Side-chain replacements in a nanobody designed against a ThiS family protein

The target was a ThiS family protein from Planctomycetaceae, or possibly one domain of it. The binding site spanned a face of its strands, the adjoining loops and a short helical stretch.

Target sequence: MPRVFIPPHVRRLVDGQKQIEVEGSTVEKLVSNLDAQYPGVREVLCLDGALKPGLAVAVDGSMSNRGLHQSVKQESEVHFLPAVGGG

Starting nanobody (VHH), 125 residues: QVQLVESGGGLVQAGGSLRLSCAASGRTDSINLYGWFRQAPGKEREFVAAIWRYSPNTYYADSVKGRFTISRDNAKNTVYLQMNSLKPEDTAVYYCAAFEVSEDVYSYADAKVYWGQGTQVTVSS

Structure prediction before any mutation:
Amino acid sequence: MPRVFIPPHVRRLVDGQKQIEVEGSTVEKLVSNLDAQYPGVREVLCLDGALKPGLAVAVDGSMSNRGLHQSVKQESEVHFLPAVGGG
Amino acid sequence: QVQLVESGGGLVQAGGSLRLSCAASGRTDSINLYGWFRQAPGKEREFVAAIWRYSPNTYYADSVKGRFTISRDNAKNTVYLQMNSLKPEDTAVYYCAAFEVSEDVYSYADAKVYWGQGTQVTVSS
């Protein structure tokens, strides 16, 4: 299963966990499945069907402009980061 | 406040290497993420690499992954960017960034960001 690293401001919603294994083939699916287990996660990470302003996501150490649409492999590591500037 | 000073930029031939340094000073206790960004003439500033201060996790833009390595020395409050196999497309002003991402912040959009003044990297053919 993909491993999602929980950003500090979200950890209270997931019982203090720093990382969670979650099924999903895209970042969007991972967020939906996290929210199903831990209500409120999607609202903290997303706005209007996209990542919140100022938030970016990296899959396997790579960032792109695809955001929630980035593909996720079964062994992938997913991190959320501050987005600043042109990002 | 936090001050960031970049160094190590310069002129290098394609295929060459450079190592950038960014020294942080001031009230650094709250800093938990460092990043490198770059801006080429006529382009928007883009993400290059990031590293957590207290975790080994690193992140790279697709365009630099495998060629650039971010690292840190917390005892010196310094972050590094090792740039190998440089291409003319890597020519830009490189900026260091430091982030305060608090558990009490409602979102990353509210995180405090500190910027250096940048260091020029020029890669010639």

Numbering runs sequentially along each chain and follows no antibody scheme. All structures and binding effects described here were computed, not measured.

In the starting model, the binder's CDR1 and CDR2 loops lay against target strand residues including His79, Leu81 and Pro82, while CDR3 extended to the stretch from Pro7 to Arg12. The binder's framework met the target loop from Asp60 to Met63, as well as Val84. Each variant was made from, and compared with, the best design so far, called the baseline.

The D104S replacement in CDR3 removed an aspartate that formed a salt bridge with target Arg12. Engineered into the baseline, it preserved predicted binding. Ser104 had no steady contact with the target, which suggests that the bridge contributed little, as is common for charge pairs exposed to water.

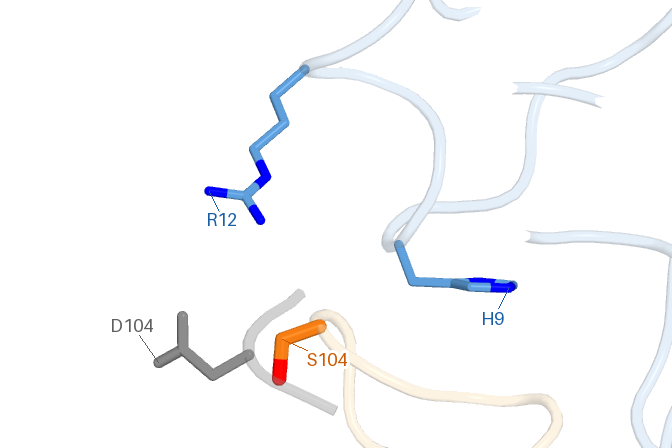
D104S is shown with target His9 and Arg12, with the old side chain gray, the new one orange and target residues blue. Each close-up shows one of several predicted models, with close polar atoms joined by dashes; the discussion ignores those that don't recur across predictions.

L33D changed a CDR1 leucine that packed against target Pro82. The variant's affinity was estimated to be lower than that of the baseline. No reliable bound arrangement emerged, probably because a carboxylate is costly to strip of water and gains little from a nonpolar proline ring.

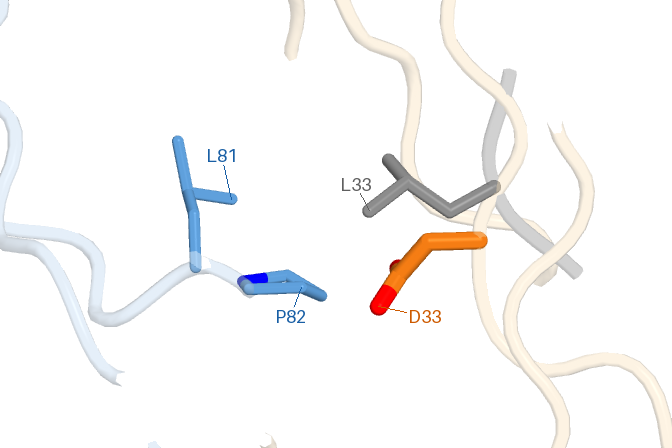
L33D is shown with target Leu81 and Pro82.

S102T added a methyl group to a CDR3 serine that only grazed target His9. The change was expected to make little difference to binding. Thr102 brushed target Pro8 instead, apparently remaining too peripheral to matter.

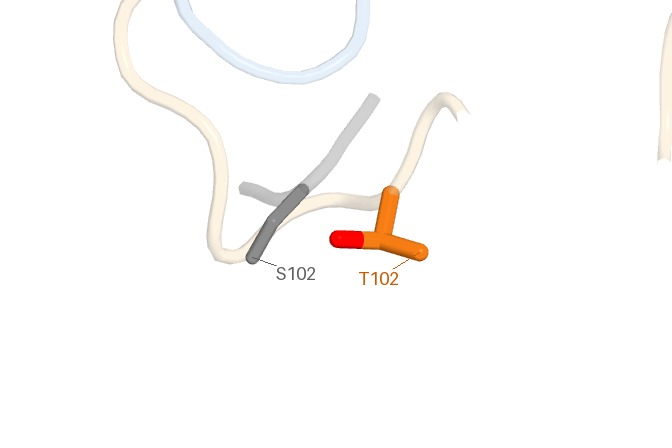
S102T is shown with no target residue near enough to draw.

E103D shortened a CDR3 glutamate that rested on target Pro8. In the model, this replacement left binding about unchanged. Asp103 kept both the charge and the Pro8 contact, so the extra methylene seemed dispensable.

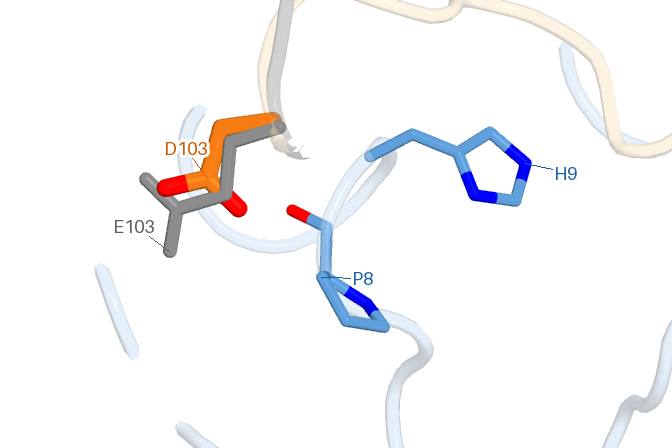
E103D is shown with target Pro8 and His9.

S55E placed an acid in CDR2, at a serine with no steady target contact. The estimated affinity was close to that of the baseline. Glu55 also stayed clear of the target. Elsewhere, binder Glu103 gained a salt bridge with target Arg11 and binder Tyr108 packed on Pro8, without evident benefit.

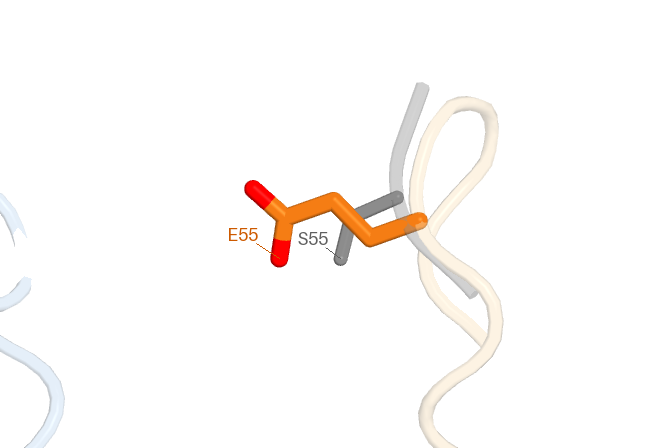
S55E is shown with no target residue within drawing range.

F99G and Y106F were combined in CDR3, where Phe99 had packed on target Pro82 and Val84, and Tyr106 had lightly touched His9. Together they were expected to weaken binding. The complex could not be modelled with confidence. Losing the whole Phe99 side chain was the likelier cause, although neither replacement was tested alone.

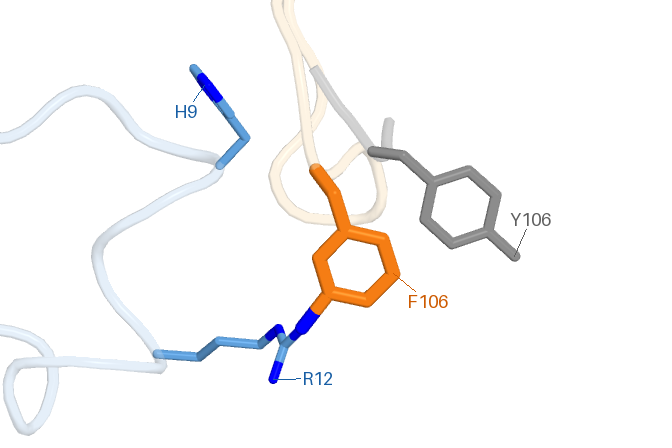
Y106F is shown with target His9 and Arg12.

Y59L replaced a CDR2 tyrosine that lay against target Ala58, His79 and Leu81 and hydrogen-bonded to His79. It loosened predicted binding, and the binder's position became uncertain. Leucine is hydrophobic but lacks the flat ring and hydroxyl that appeared to suit this partly polar patch.

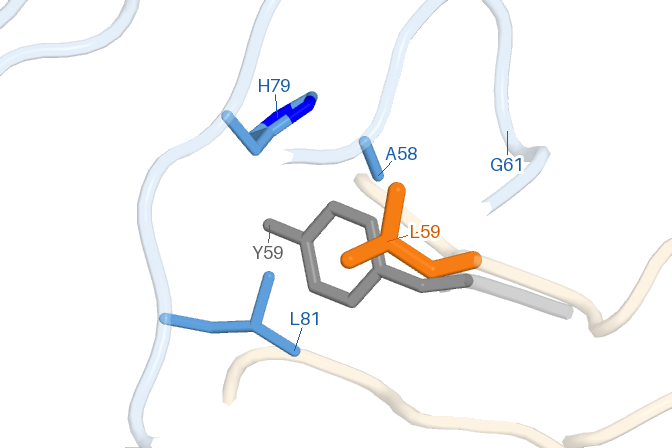
Y59L is shown with target Ala58, Gly61, His79 and Leu81.

Y59T put a small hydroxyl-bearing residue in place of the same tyrosine. Affinity was estimated to fall below the baseline, again without a dependable model of the complex. Threonine was probably too short to span the patch or bring its hydroxyl to target His79.

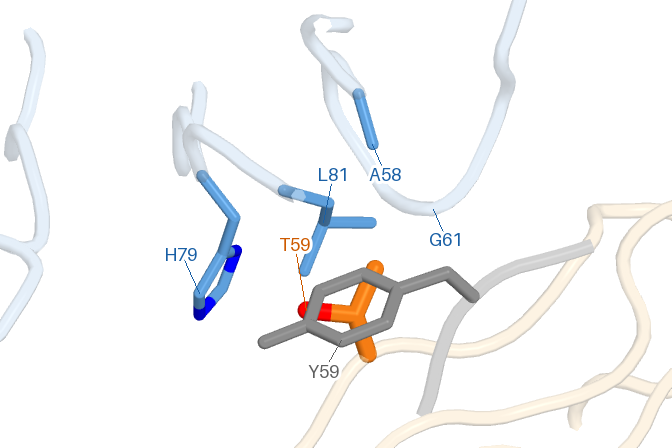
Y59T is shown with target Ala58, Gly61, His79 and Leu81.

N57D and V101A altered a CDR2 asparagine that packed on and hydrogen-bonded to target His79, and a CDR3 valine that skimmed Pro82. Adding the pair was expected to make binding weaker. No convincing placement was found. Aspartate loses the amide's hydrogen-bond donor and might be repelled by nearby target Glu77, while alanine offers less nonpolar surface; either could have been responsible.

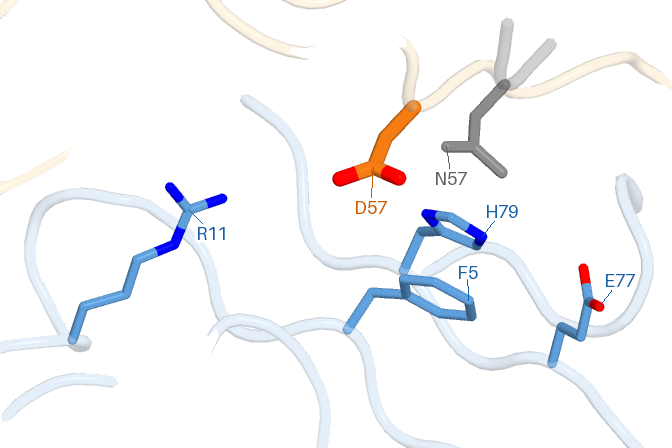
N57D is shown with target Phe5, Arg11, Glu77 and His79.

V105I enlarged a CDR3 valine that made marginal contact with target His9. Engineered into the baseline, it tightened predicted binding and was carried forward. Ile105 lightly touched His9 and Arg12, binder Glu103 formed a salt bridge with target Arg11, and binder Tyr108 packed on Pro8. The latter contacts had also appeared with S55E, to no advantage, so they did not readily explain the gain.

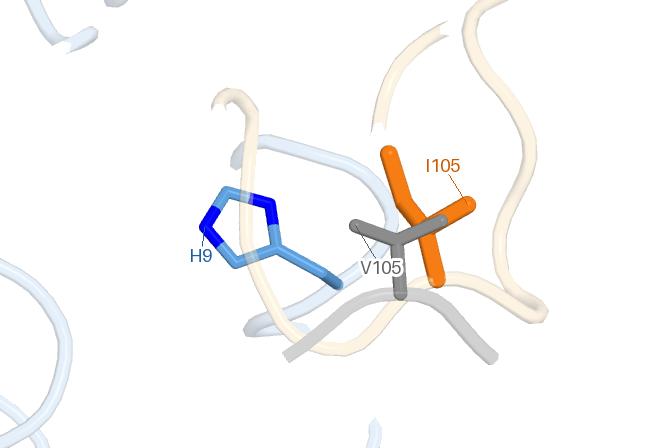
V105I is shown with target His9.

Y59D substituted an acid for the tyrosine covering target Ala58, His79 and Leu81. Affinity was estimated to be far lower than that of the new baseline, and no trustworthy complex was obtained. Aspartate presumably combined the loss of ring packing seen with leucine and threonine with the cost of a charge beside nonpolar side chains.

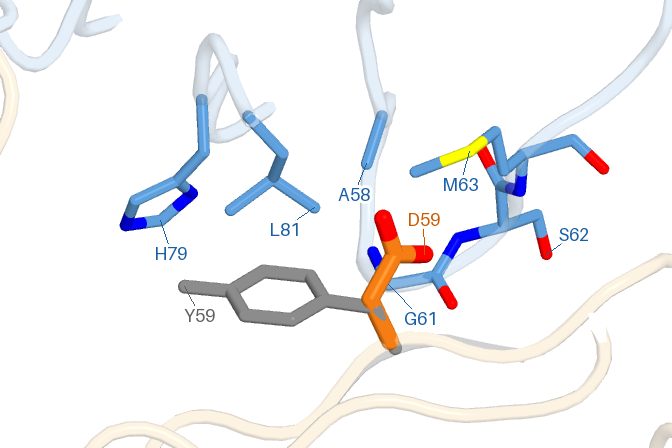
Y59D is laid onto the earlier design's pose, with target residues including Ala58, His79 and Leu81.

V101I lengthened a CDR3 valine that, in this baseline, packed on target Pro8. It was expected to leave binding much the same and was not retained. Ile101 reached both Pro8 and Pro82, and binder Ile105 settled against His9. However, binder Tyr108 lost its packing on Pro8 and binder Asp62 lost a backbone hydrogen bond to target Met63, so gains and losses may have cancelled.

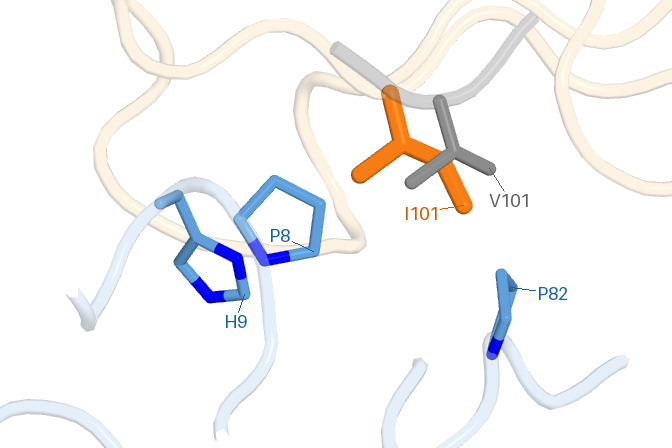
V101I is shown with target Pro8, His9 and Pro82.

E103N and Y108H were introduced together in CDR3. Glu103 had contacted target Pro8 and Arg11, while Tyr108 had nestled among Pro7, Pro8, His9, Leu55, Phe80, Leu81 and Pro82, hydrogen-bonding to the Phe80 backbone. The pair loosened modelled binding. Asn103 packed on His9 and hydrogen-bonded to its backbone, but His108 merely grazed target Pro53. Binder Val101 and Tyr106 gained packing on Pro82 and His9, respectively, and the Asp62 backbone bond disappeared. Vacating the tyrosine's pocket was the most plausible cause, though it was not isolated.

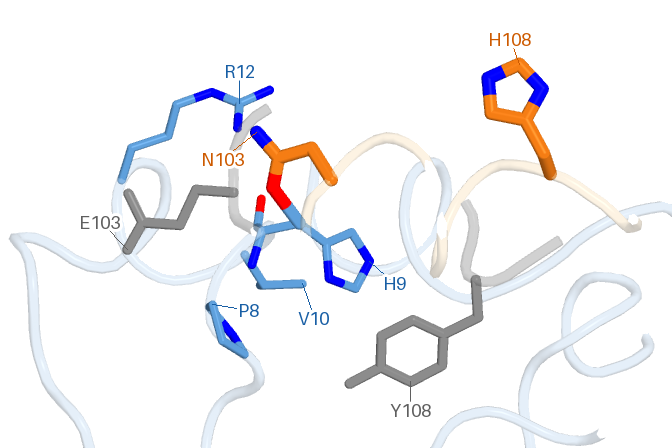
Y108H and E103N are shown with target Pro8, His9, Val10 and Arg12, with the old binder laid onto the new pose.

I105L and Y108L placed leucines at the isoleucine bordering target His9 and Arg12 and at the tyrosine in that pocket. The estimated affinity was lower than the baseline's, and the bound geometry was unresolved. Leucine at 108 could supply neither an aromatic ring nor the side-chain hydrogen bond to Phe80, but a contribution from I105L could not be excluded.

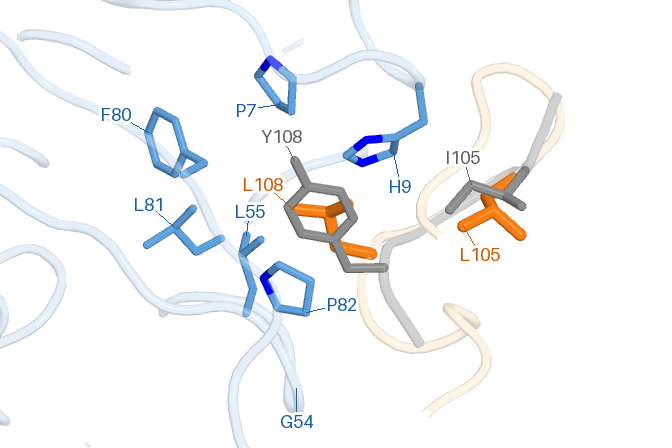
Y108L and I105L are shown with target residues including Pro7, His9, Leu55 and Phe80.

T58F and Y108F enlarged a CDR2 threonine that brushed target Gly61 and removed the hydroxyl from the pocket tyrosine. Adding both was expected to make binding much weaker. The binder could not be placed reliably. Loss of the bond to the target Phe80 backbone, crowding by Phe58, or both might have accounted for this.

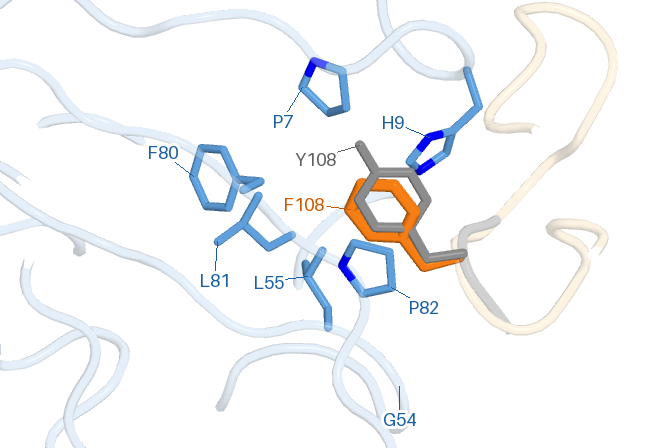
Y108F is shown with target residues including Pro7, Leu55, Phe80 and Pro82.

N57Y and F99W enlarged two binder residues: Asn57, which by now only skirted target Glu77 and His79, and Phe99, which packed on Pro82 and Val84. The pair tightened predicted binding, and both replacements entered the baseline. Tyr57 packed on target Phe5 and His79, while Trp99 kept Pro82 but not Val84. Binder Leu33 gained packing on Leu81, Ile105 packed on His9, and Glu103 traded its Arg11 salt bridge for a backbone hydrogen bond with Arg12; the Asp62 backbone bond was lost. Added aromatic packing at position 57 was a plausible source of the gain, but the replacements were not separated.

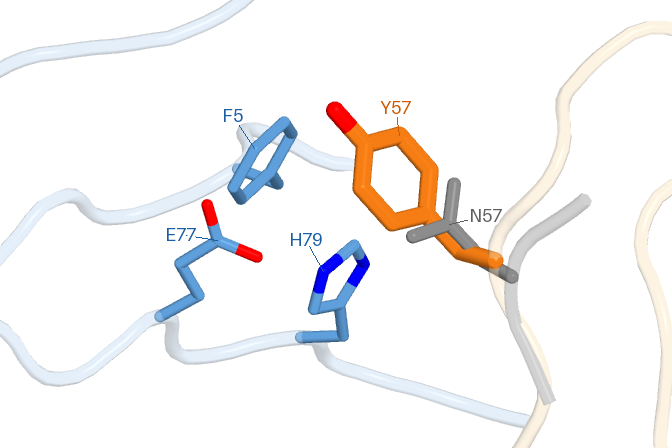
N57Y is shown with target Phe5, Glu77 and His79.

Y108L was then made alone, at the tyrosine that still filled its pocket and bonded to the target Phe80 backbone. The variant's affinity was estimated to be lower than that of the baseline. Leu108 retained packing on His9, Leu55, Leu81 and Pro82 but lost Pro7 and Phe80, including the hydrogen bond. The pocket therefore seemed to reward tyrosine's reach and polar tip as well as nonpolar bulk.

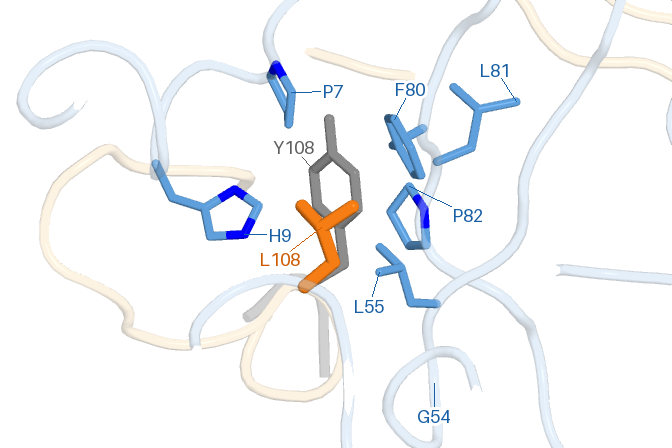
Y108L is shown with target residues including Pro7, His9, Leu55 and Phe80.

Y57I and Y59R exchanged the CDR2 tyrosines that together covered target Phe5, Ala58, His79 and Leu81, with Tyr59 hydrogen-bonded to His79. The combination was expected to make binding far weaker, and it yielded no credible complex. Both rings around His79 were gone and a charge had been introduced near Leu81. This fitted the earlier results at position 59, though the share due to Y57I was unknown.

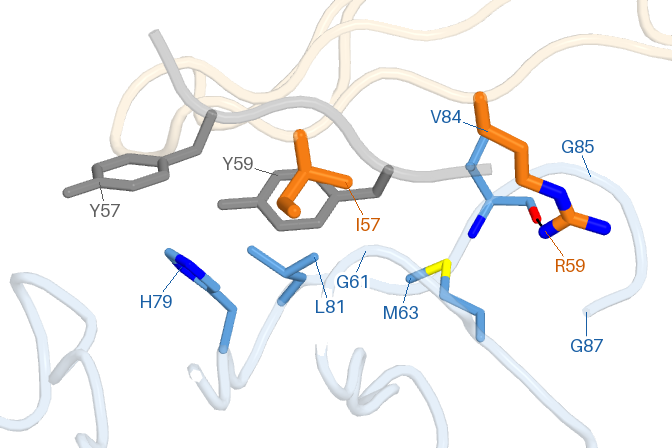
Y57I and Y59R are shown with target residues including Met63, His79, Leu81 and Val84.

V101I was revisited in the baseline containing Tyr57 and Trp99, where Val101 packed on target Pro8. Here it tightened predicted binding and was kept. Ile101 packed on Pro82 instead. Binder Glu103 regained the Arg11 salt bridge while losing its Pro8 and Arg12 contacts, and binder Leu33 lost its packing on Leu81. These exchanges did not clearly explain the gain, but the earlier neutral result suggested that isoleucine's value depended on its neighbours, perhaps Trp99, which also lay on Pro82.

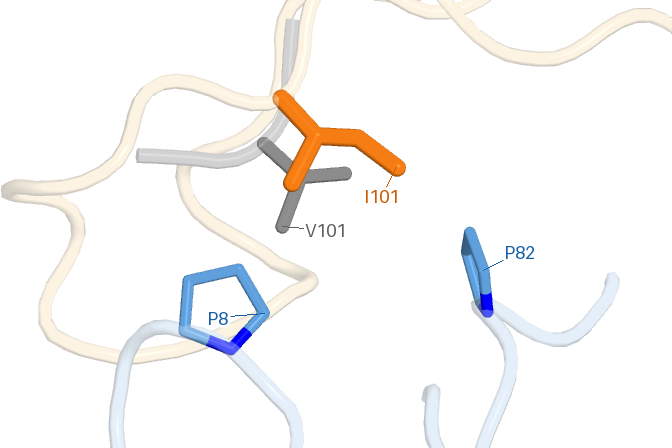
V101I is shown with target Pro8 and Pro82.

The best design carried N57Y, F99W, V101I and V105I. Its interface was modelled with confidence, and its predicted binding was far better than that of the starting nanobody.

Final sequence: QVQLVESGGGLVQAGGSLRLSCAASGRTDSINLYGWFRQAPGKEREFVAAIWRYSPYTYYADSVKGRFTISRDNAKNTVYLQMNSLKPEDTAVYYCAAWEISEDIYSYADAKVYWGQGTQVTVSS

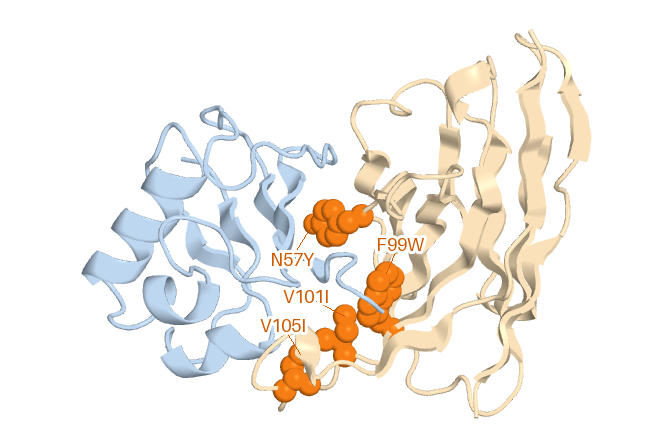
The whole final complex is shown with the target pale blue, the binder pale orange and side chains differing from the start as orange spheres.

The predictions favored tyrosine at binder positions 59 and 108, the first covering target Ala58, His79 and Leu81, the second filling the pocket by Pro7 and Leu55 and bonding to the Phe80 backbone. They also favored nonpolar cover for target Pro82 from binder Leu33, Trp99 and Ile101, with Tyr57 against target Phe5 and His79 and Ile105 near His9. The support for Tyr57 and Trp99 applied only to the pair. Binder Phe37, Phe47, Trp52 and Trp115 provided further packing, and Tyr60, Asp62 and Lys65 hydrogen-bonded to the target loop from Asp60 to Met63, but none of these was varied.

Binder positions 55, 102, 103 and 104 tolerated the single replacements tried, and salt bridges to the target's arginines appeared secondary. The predictions argued against placing an acid at position 33 or 59, and against trading Tyr59 or Tyr108 for a smaller, nonaromatic side chain.